Researcher: The target is an ABC transporter ATP-binding protein from Gammaproteobacteria, possibly a single domain: MKKIINHTLLMFLLFVSKSSFAADTYISGKLVDITSVQQGLLIRIEGYQVPTTCPNPHNWGWMLIPEENKTMISVALAMWTQGKTNATIYTSGTKSGFCQVEQYDPHH

The starting binder is a nanobody: QVKLEESGGGLVQAGGSLRLSCAASGSVSDILRVGWFRQAPGKEREFVADIRWSSGRAYYADSVKGRFTIYRDNYKNTVYLQMNSLKPEDTAVYYCNALLSNSLKLYWGQGTQVTVSS

Predicted starting complex, target first:
């Protein structure tokens, strides 16, 4: 009886852990790398993770602020040059094969 | 338009060292970054290290800091991963990858096996 209950509970826990958890469209962290390309600004945070709703192509951690989002790029660069690189990054979909940044929200 | 060939993998005892090579050919002037990634059986592929092609500035995953060094020879289109103080947990297939600046296309090598015996 106890063994059966334990195995059933363990199977249920594994099932629940594999069930879709509400995926986050954001991630918070310290910006550690940027590079400017024709398509916009590629950024990544310490730990090289992306929001769970977003693909992490090749597990490299790149996210793209599209070049048309000039205000967001300007905010990211301004904070970068000041060394104030903690932020929450919101994403929606992909662009050029990378997680597309929807909002760059600096904080400390 | 970039081809990558890894080499230097093999069997080594714990505490030993290996140097991996990633030789790039083709449109190498377009390379922005070269990275090393590894995948152990039954695990997700994980980032190990990468390097800015132009400047040689390197970035490391926490699990390898102080043990691994990524670098590029000034006269070669080759990126190296020097792996020291190897542990059984470093056993994996190691892949190099190149990110191209103009297209944002990613190119993978074929992988090289590293096996660290205890």

Where do they meet?

Modeller: The target's strands present charged Asp33 and Arg44, plus Thr35 and Phe98. Its loops add Val37, Gln38, Gln39 and the rings of Tyr48, His58, Trp60 and Trp62. Numbering is sequential along each chain, not by an antibody scheme. All structures and binding effects here come from computation, not measurement.

Researcher: Can you tell me how binding shifts, if at all, with the binder changes Leu32 to Phe, Tyr59 to Met and Ser103 to Arg?

Modeller: Predicted binding drops sharply, with no reliable pose. Binder Tyr59 originally rests against target Asp33 and hydrogen-bonds to it, while the other two only graze the target. Losing that bond may matter, but no change is isolated.

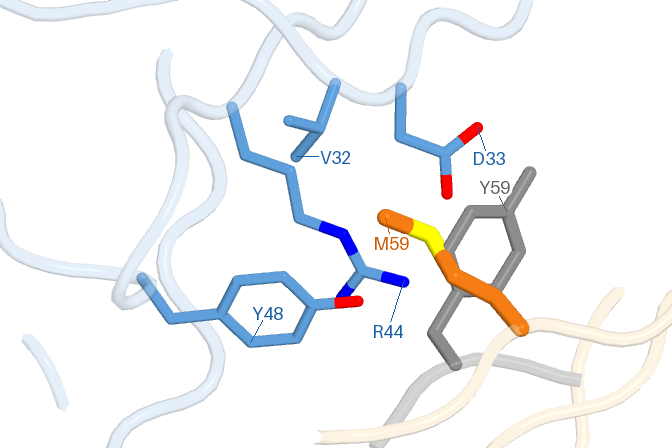
Binder Tyr59 to Met, with the old side chain gray, the new one orange, and target Val32, Asp33, Arg44 and Tyr48 blue. The close-ups each come from a single predicted structure, whose polar contacts are dashed; some don't hold up in repeat predictions, and the text doesn't count them.

Researcher: How would binding shift if the starting binder took on Arg33 to Lys?

Modeller: It would likely weaken greatly. This CDR1 arginine forms a salt bridge with target Asp33 and leans on target Trp62, near the like charge of target Arg44. Lysine gives no dependable pose; perhaps its more concentrated charge suits those surroundings poorly.

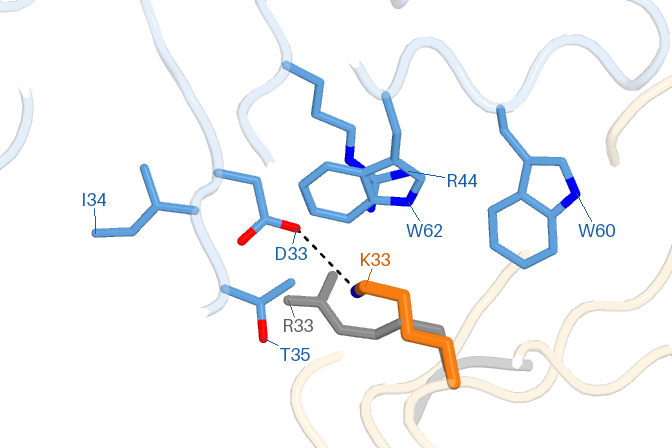
Binder Arg33 to Lys, near target Asp33, Arg44 and Trp62.

Researcher: How do Arg52 to Asn, Arg57 to Ser and Ser101 to Tyr alter the binder's recognition of the target?

Modeller: Modelled recognition worsens. Binder position 52 loses a salt bridge to target Asp33 and a hydrogen bond to target Ile34's backbone. Little seems to compensate, since binder position 57 holds no lasting contact and Tyr101 only brushes the target.

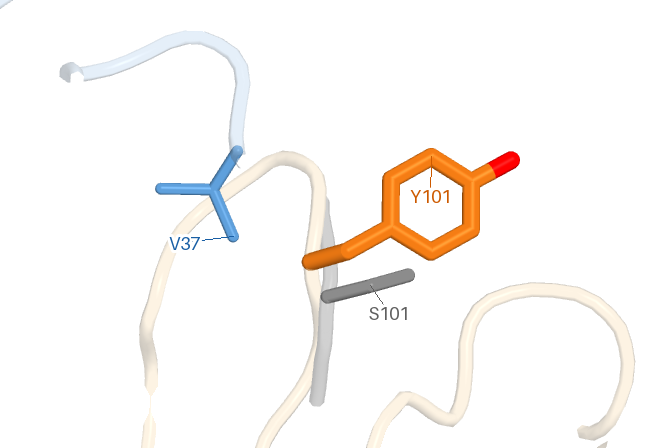
Binder Ser101 to Tyr, beside target Val37.

Researcher: Does binding shift with the binder's Tyr59 to Asp and Asn97 to His?

Modeller: It is predicted to fall steeply, leaving no trustworthy pose. Aspartate would put a negative charge near target Asp33, and histidine may crowd target Trp60, which the asparagine lies against. Either could be responsible.

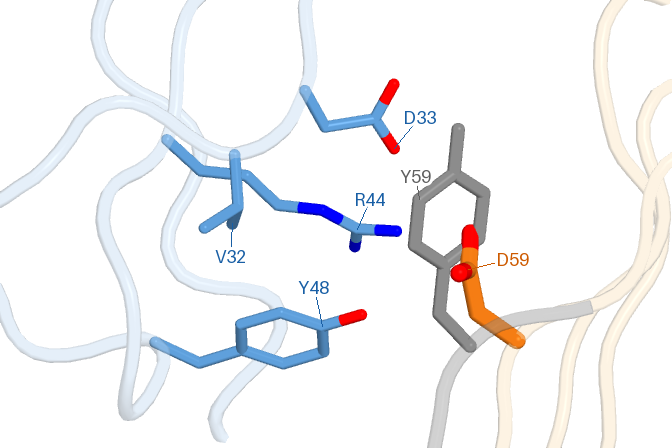
Binder Tyr59 to Asp, near target Asp33, Arg44 and Tyr48.

Researcher: What if the binder took on Ala98 to Leu?

Modeller: Binding would likely be far weaker, and no convincing pose emerges. The alanine has no stable target contact, so contacts don't explain this. Extra bulk might disturb the base of CDR3.

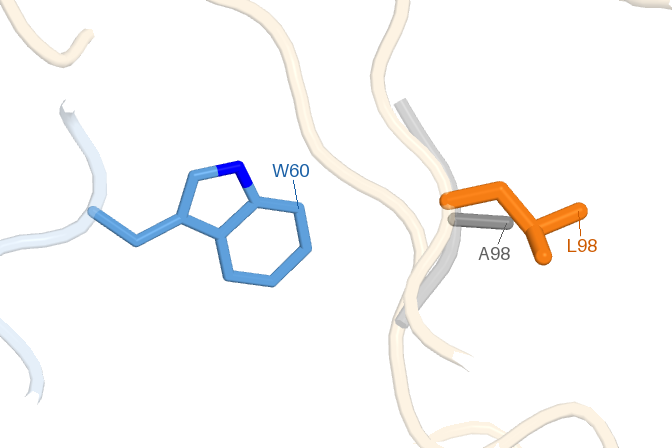
Binder Ala98 to Leu, with target Trp60.

Researcher: How do the binder changes Asp50 to Ile, Asn97 to Asp and Ala98 to Val alter recognition?

Modeller: Computed recognition is much worse, and the pose is uncertain. Binder Asp50 pairs with target Arg44 and hydrogen-bonds to target Trp60. Isoleucine can do neither, though the other changes may also hurt.

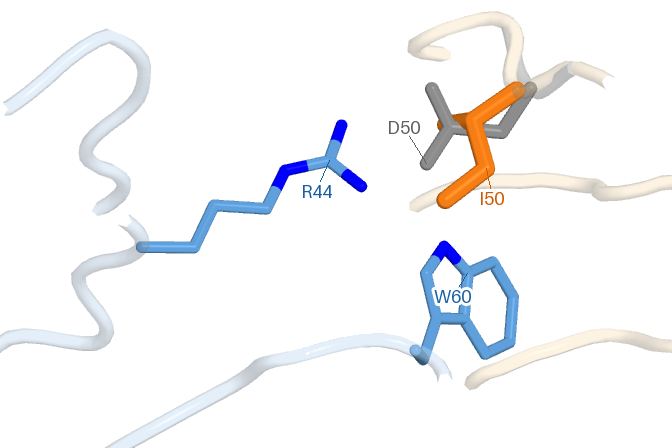
Binder Asp50 to Ile, laid onto the earlier pose beside target Arg44 and Trp60.

Researcher: Can you say how binding shifts with the binder's Arg33 to Leu and Asn102 to Met?

Modeller: It shifts upward in the prediction, and this replaces the start as the best design so far. Binder Leu33 gives up the salt bridge but lies against target Trp60 and Trp62, removing a positive charge near target Arg44. Binder Met102 keeps a backbone hydrogen bond to target Gln39 and adds packing against target Gln38. Either nonpolar side chain could account for the gain.

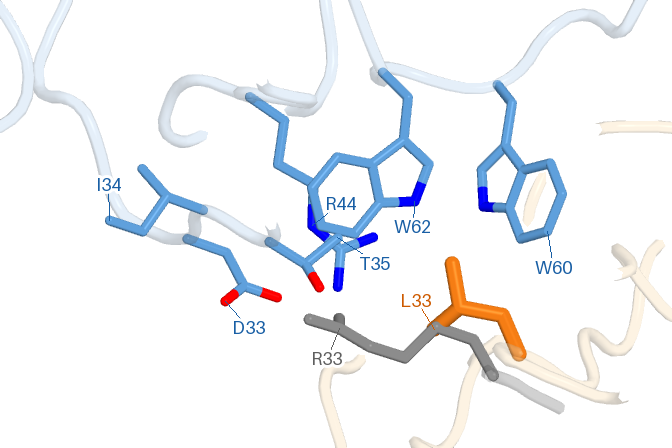
Binder Arg33 to Leu, among target Asp33, Arg44, Trp60 and Trp62.

Researcher: How would binding shift if that binder took on Arg52 to Thr and Leu99 to Val?

Modeller: It would probably weaken greatly, with no reliable pose. Threonine cannot keep the salt bridge to target Asp33, and valine may fall short of target Trp60 and Phe98, which the leucine reaches.

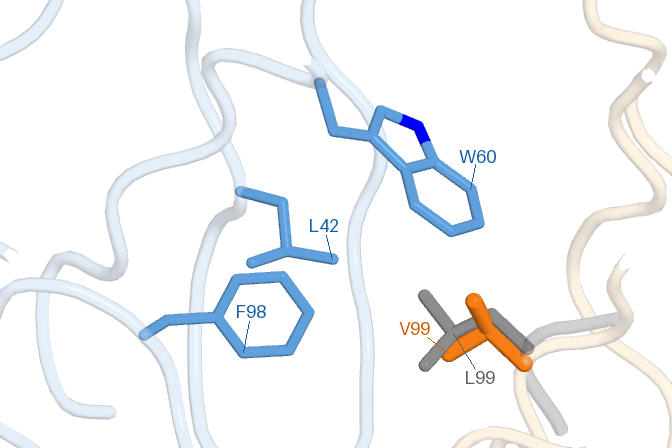
Binder Leu99 to Val, near target Leu42, Trp60 and Phe98.

Researcher: How is recognition altered by the binder's Leu32 to Arg and Asp50 to Ser?

Modeller: It is predicted to be far poorer, and the binder cannot be placed with confidence. Serine forfeits the salt bridge to target Arg44, while arginine brings charge where leucine skims target Thr35, Val37 and Leu42. Both rounds replacing binder Asp50 suggest it matters, without isolating it.

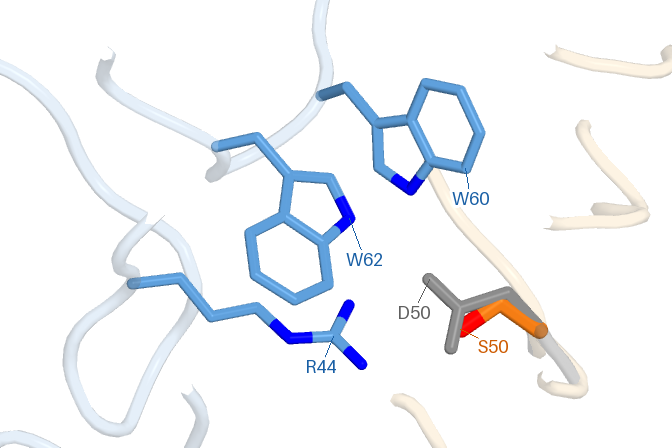
Binder Asp50 to Ser, laid onto the earlier pose near target Arg44, Trp60 and Trp62.

Researcher: Does binding shift at all with the binder's Leu33 to Phe?

Modeller: Modelled binding shifts downward. The ring keeps both target tryptophans and adds target Thr35, but binder Tyr59 loses contact with target Arg44. The larger side chain may nudge its neighbours out of place.

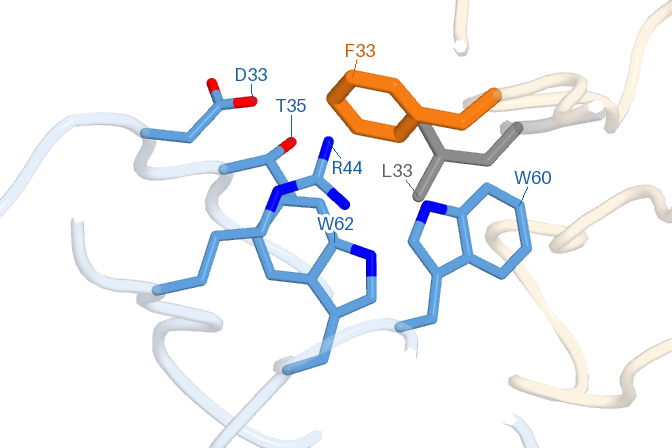
Binder Leu33 to Phe, among target Thr35, Arg44, Trp60 and Trp62.

Researcher: What if the binder took on Leu32 to Val, Arg52 to Asn and Ser103 to Thr?

Modeller: Binding would likely weaken a great deal. Binder Val32 meets target Val37, Asn52 trades the arginine's contacts for a hydrogen bond to target Thr35, and position 103 still grazes target Gln39. Binder Tyr59 loses its hold on target Val32, Asp33 and Arg44, which may contribute.

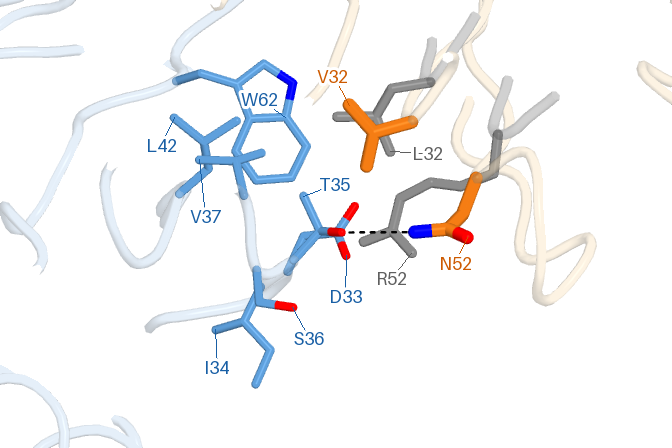
Binder Arg52 to Asn and Leu32 to Val, near target Asp33, Thr35 and Val37.

Researcher: How do the binder's Arg52 to Gln and Tyr59 to Ala alter recognition?

Modeller: Predicted recognition is about the same, and neither change is kept. Glutamine retains only the bond to target Ile34's backbone, and alanine scarcely reaches the target. New contacts may compensate: binder Leu32 with target Thr35 and Val37, and binder Arg45 with target His58.

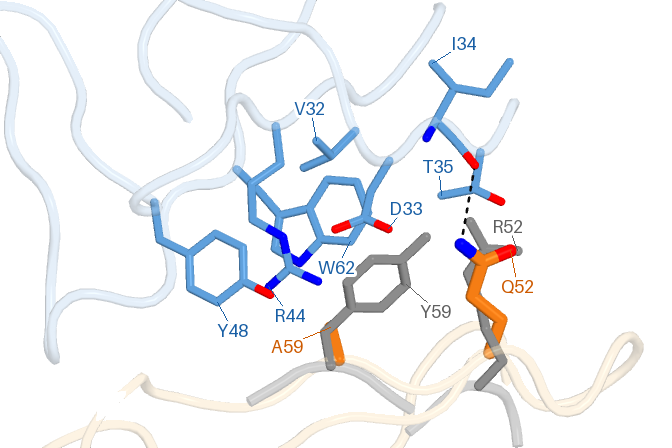
Binder Tyr59 to Ala and Arg52 to Gln, near target Asp33, Ile34, Arg44 and Tyr48.

Researcher: Can you tell me how binding shifts with the binder's Leu32 to Val, Arg52 to Asn and Leu106 to Ile?

Modeller: Computed binding rises, and all three join the best design so far. Binder Val32 sits against target Thr35, and binder Asn52 hydrogen-bonds to that threonine. Binder Ile106 keeps contact with target Trp60 but leaves target His58, which binder Arg45 now engages. The first two changes also appear in the much poorer Thr103 variant, so their company evidently matters.

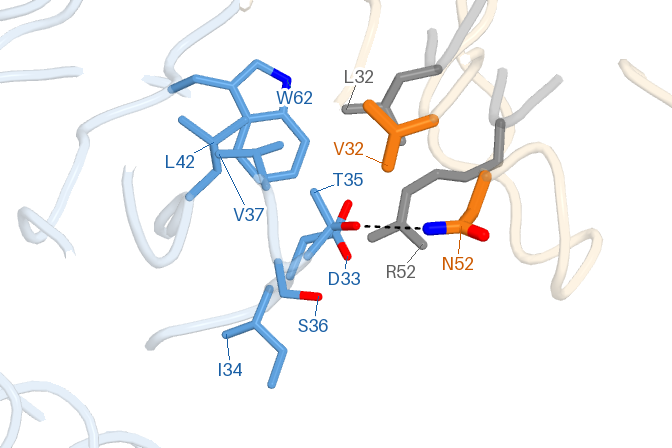
Binder Arg52 to Asn and Leu32 to Val, with target Asp33, Ile34, Thr35 and Val37.

Researcher: How would binding shift if this binder took on Ser103 to Thr?

Modeller: It would probably hardly shift, so serine stays. Both residues merely brush target Gln39. This variant differs from the earlier Thr103 variant only by Leu106 to Ile, which credits the isoleucine in this setting, though its contacts don't show why.

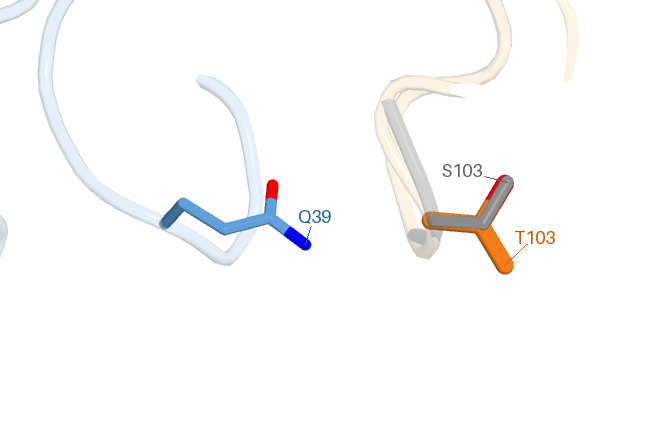
Binder Ser103 to Thr, beside target Gln39.

Researcher: How does the binder's Leu33 to Val alter recognition?

Modeller: It worsens in the model. Valine reaches both target tryptophans but not target Thr35. Despite gains elsewhere, binder Asn52 loses its bond to that threonine, and binder Leu99 leaves target Phe98. With phenylalanine also poorer, leucine seems the best size.

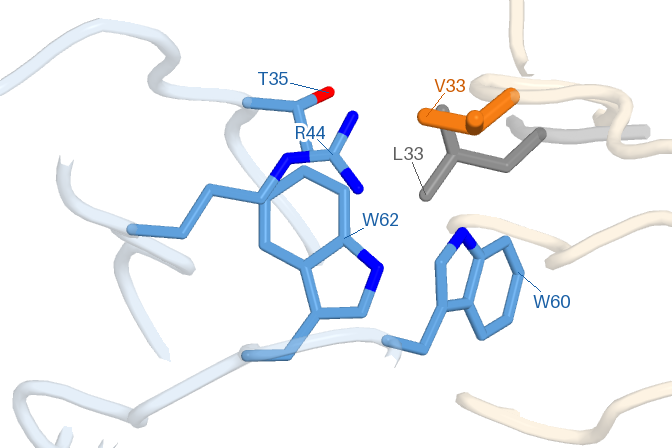
Binder Leu33 to Val, among target Thr35, Trp60 and Trp62.

Researcher: Is there any shift with the binder's Leu104 to Arg?

Modeller: Predicted binding falls sharply, without a dependable pose. The leucine nestles among target Val37, Gln39, Ser96 and Phe98, a partly nonpolar patch that probably accommodates a long, charged side chain badly.

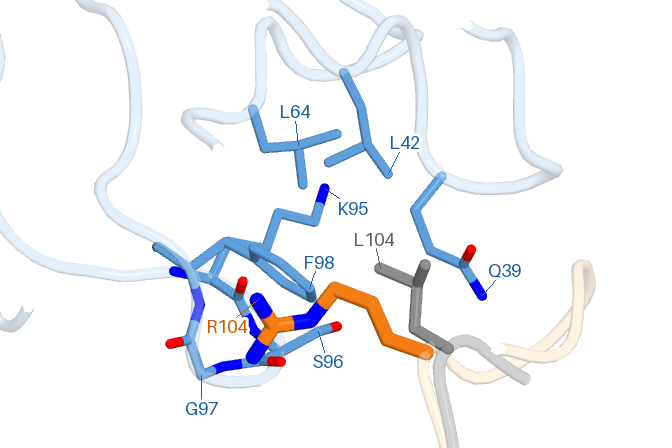
Binder Leu104 to Arg, laid onto the earlier pose near target Gln39, Ser96 and Phe98.

Researcher: What if the binder took on Ser101 to Lys?

Modeller: Binding is expected to strengthen, and the change is kept. The backbone-to-backbone hydrogen bond with target Gln38 persists, while packing against target Val37 disappears, so the contacts don't explain the gain.

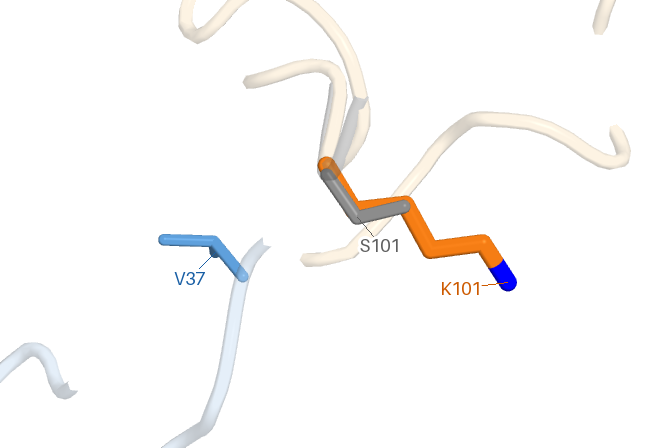
Binder Ser101 to Lys, beside target Val37.

Researcher: Which design is best overall?

Modeller: The one carrying Leu32 to Val, Arg33 to Leu, Arg52 to Asn, Ser101 to Lys, Asn102 to Met and Leu106 to Ile: QVKLEESGGGLVQAGGSLRLSCAASGSVSDIVLVGWFRQAPGKEREFVADINWSSGRAYYADSVKGRFTIYRDNYKNTVYLQMNSLKPEDTAVYYCNALLKMSLKIYWGQGTQVTVSS

It is predicted to bind far better than the start, with a confidently modelled interface.

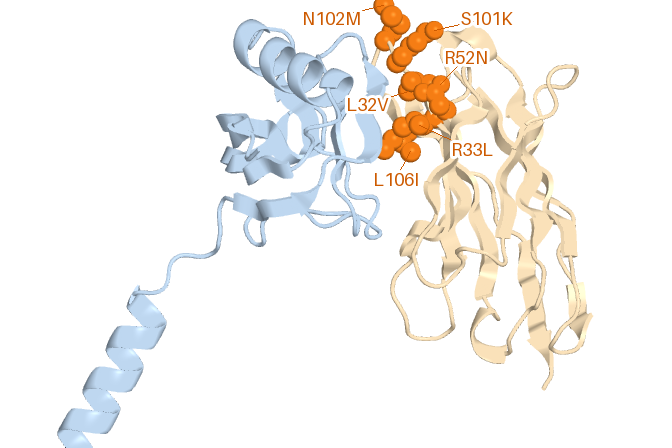
The whole final complex, with the target pale blue, the binder pale orange and side chains differing from the start as orange spheres.

Researcher: What does this target want from a binder?

Modeller: The predictions favor covering its aromatic residues with largely nonpolar side chains. Binder Leu33, Phe37, Phe47, Asn97 and Leu99 surround target Trp60, binder Trp108 meets target His58, and binder Leu104 covers the patch around target Phe98.

They also favor matched polar partners: binder Asp50 for target Arg44, binder Asn52 for target Thr35 when accompanied by binder Val32 and Ile106, and backbone bonds from binder Lys101 and Met102 to target Gln38 and Gln39. Salt bridges to target Asp33 appear dispensable, and binder Tyr59, though well placed, is replaceable in one combination.

On the binder, they argue against lysine, phenylalanine or valine at 33, bulk at 98, arginine at 104 and, less certainly, losing the acid at 50.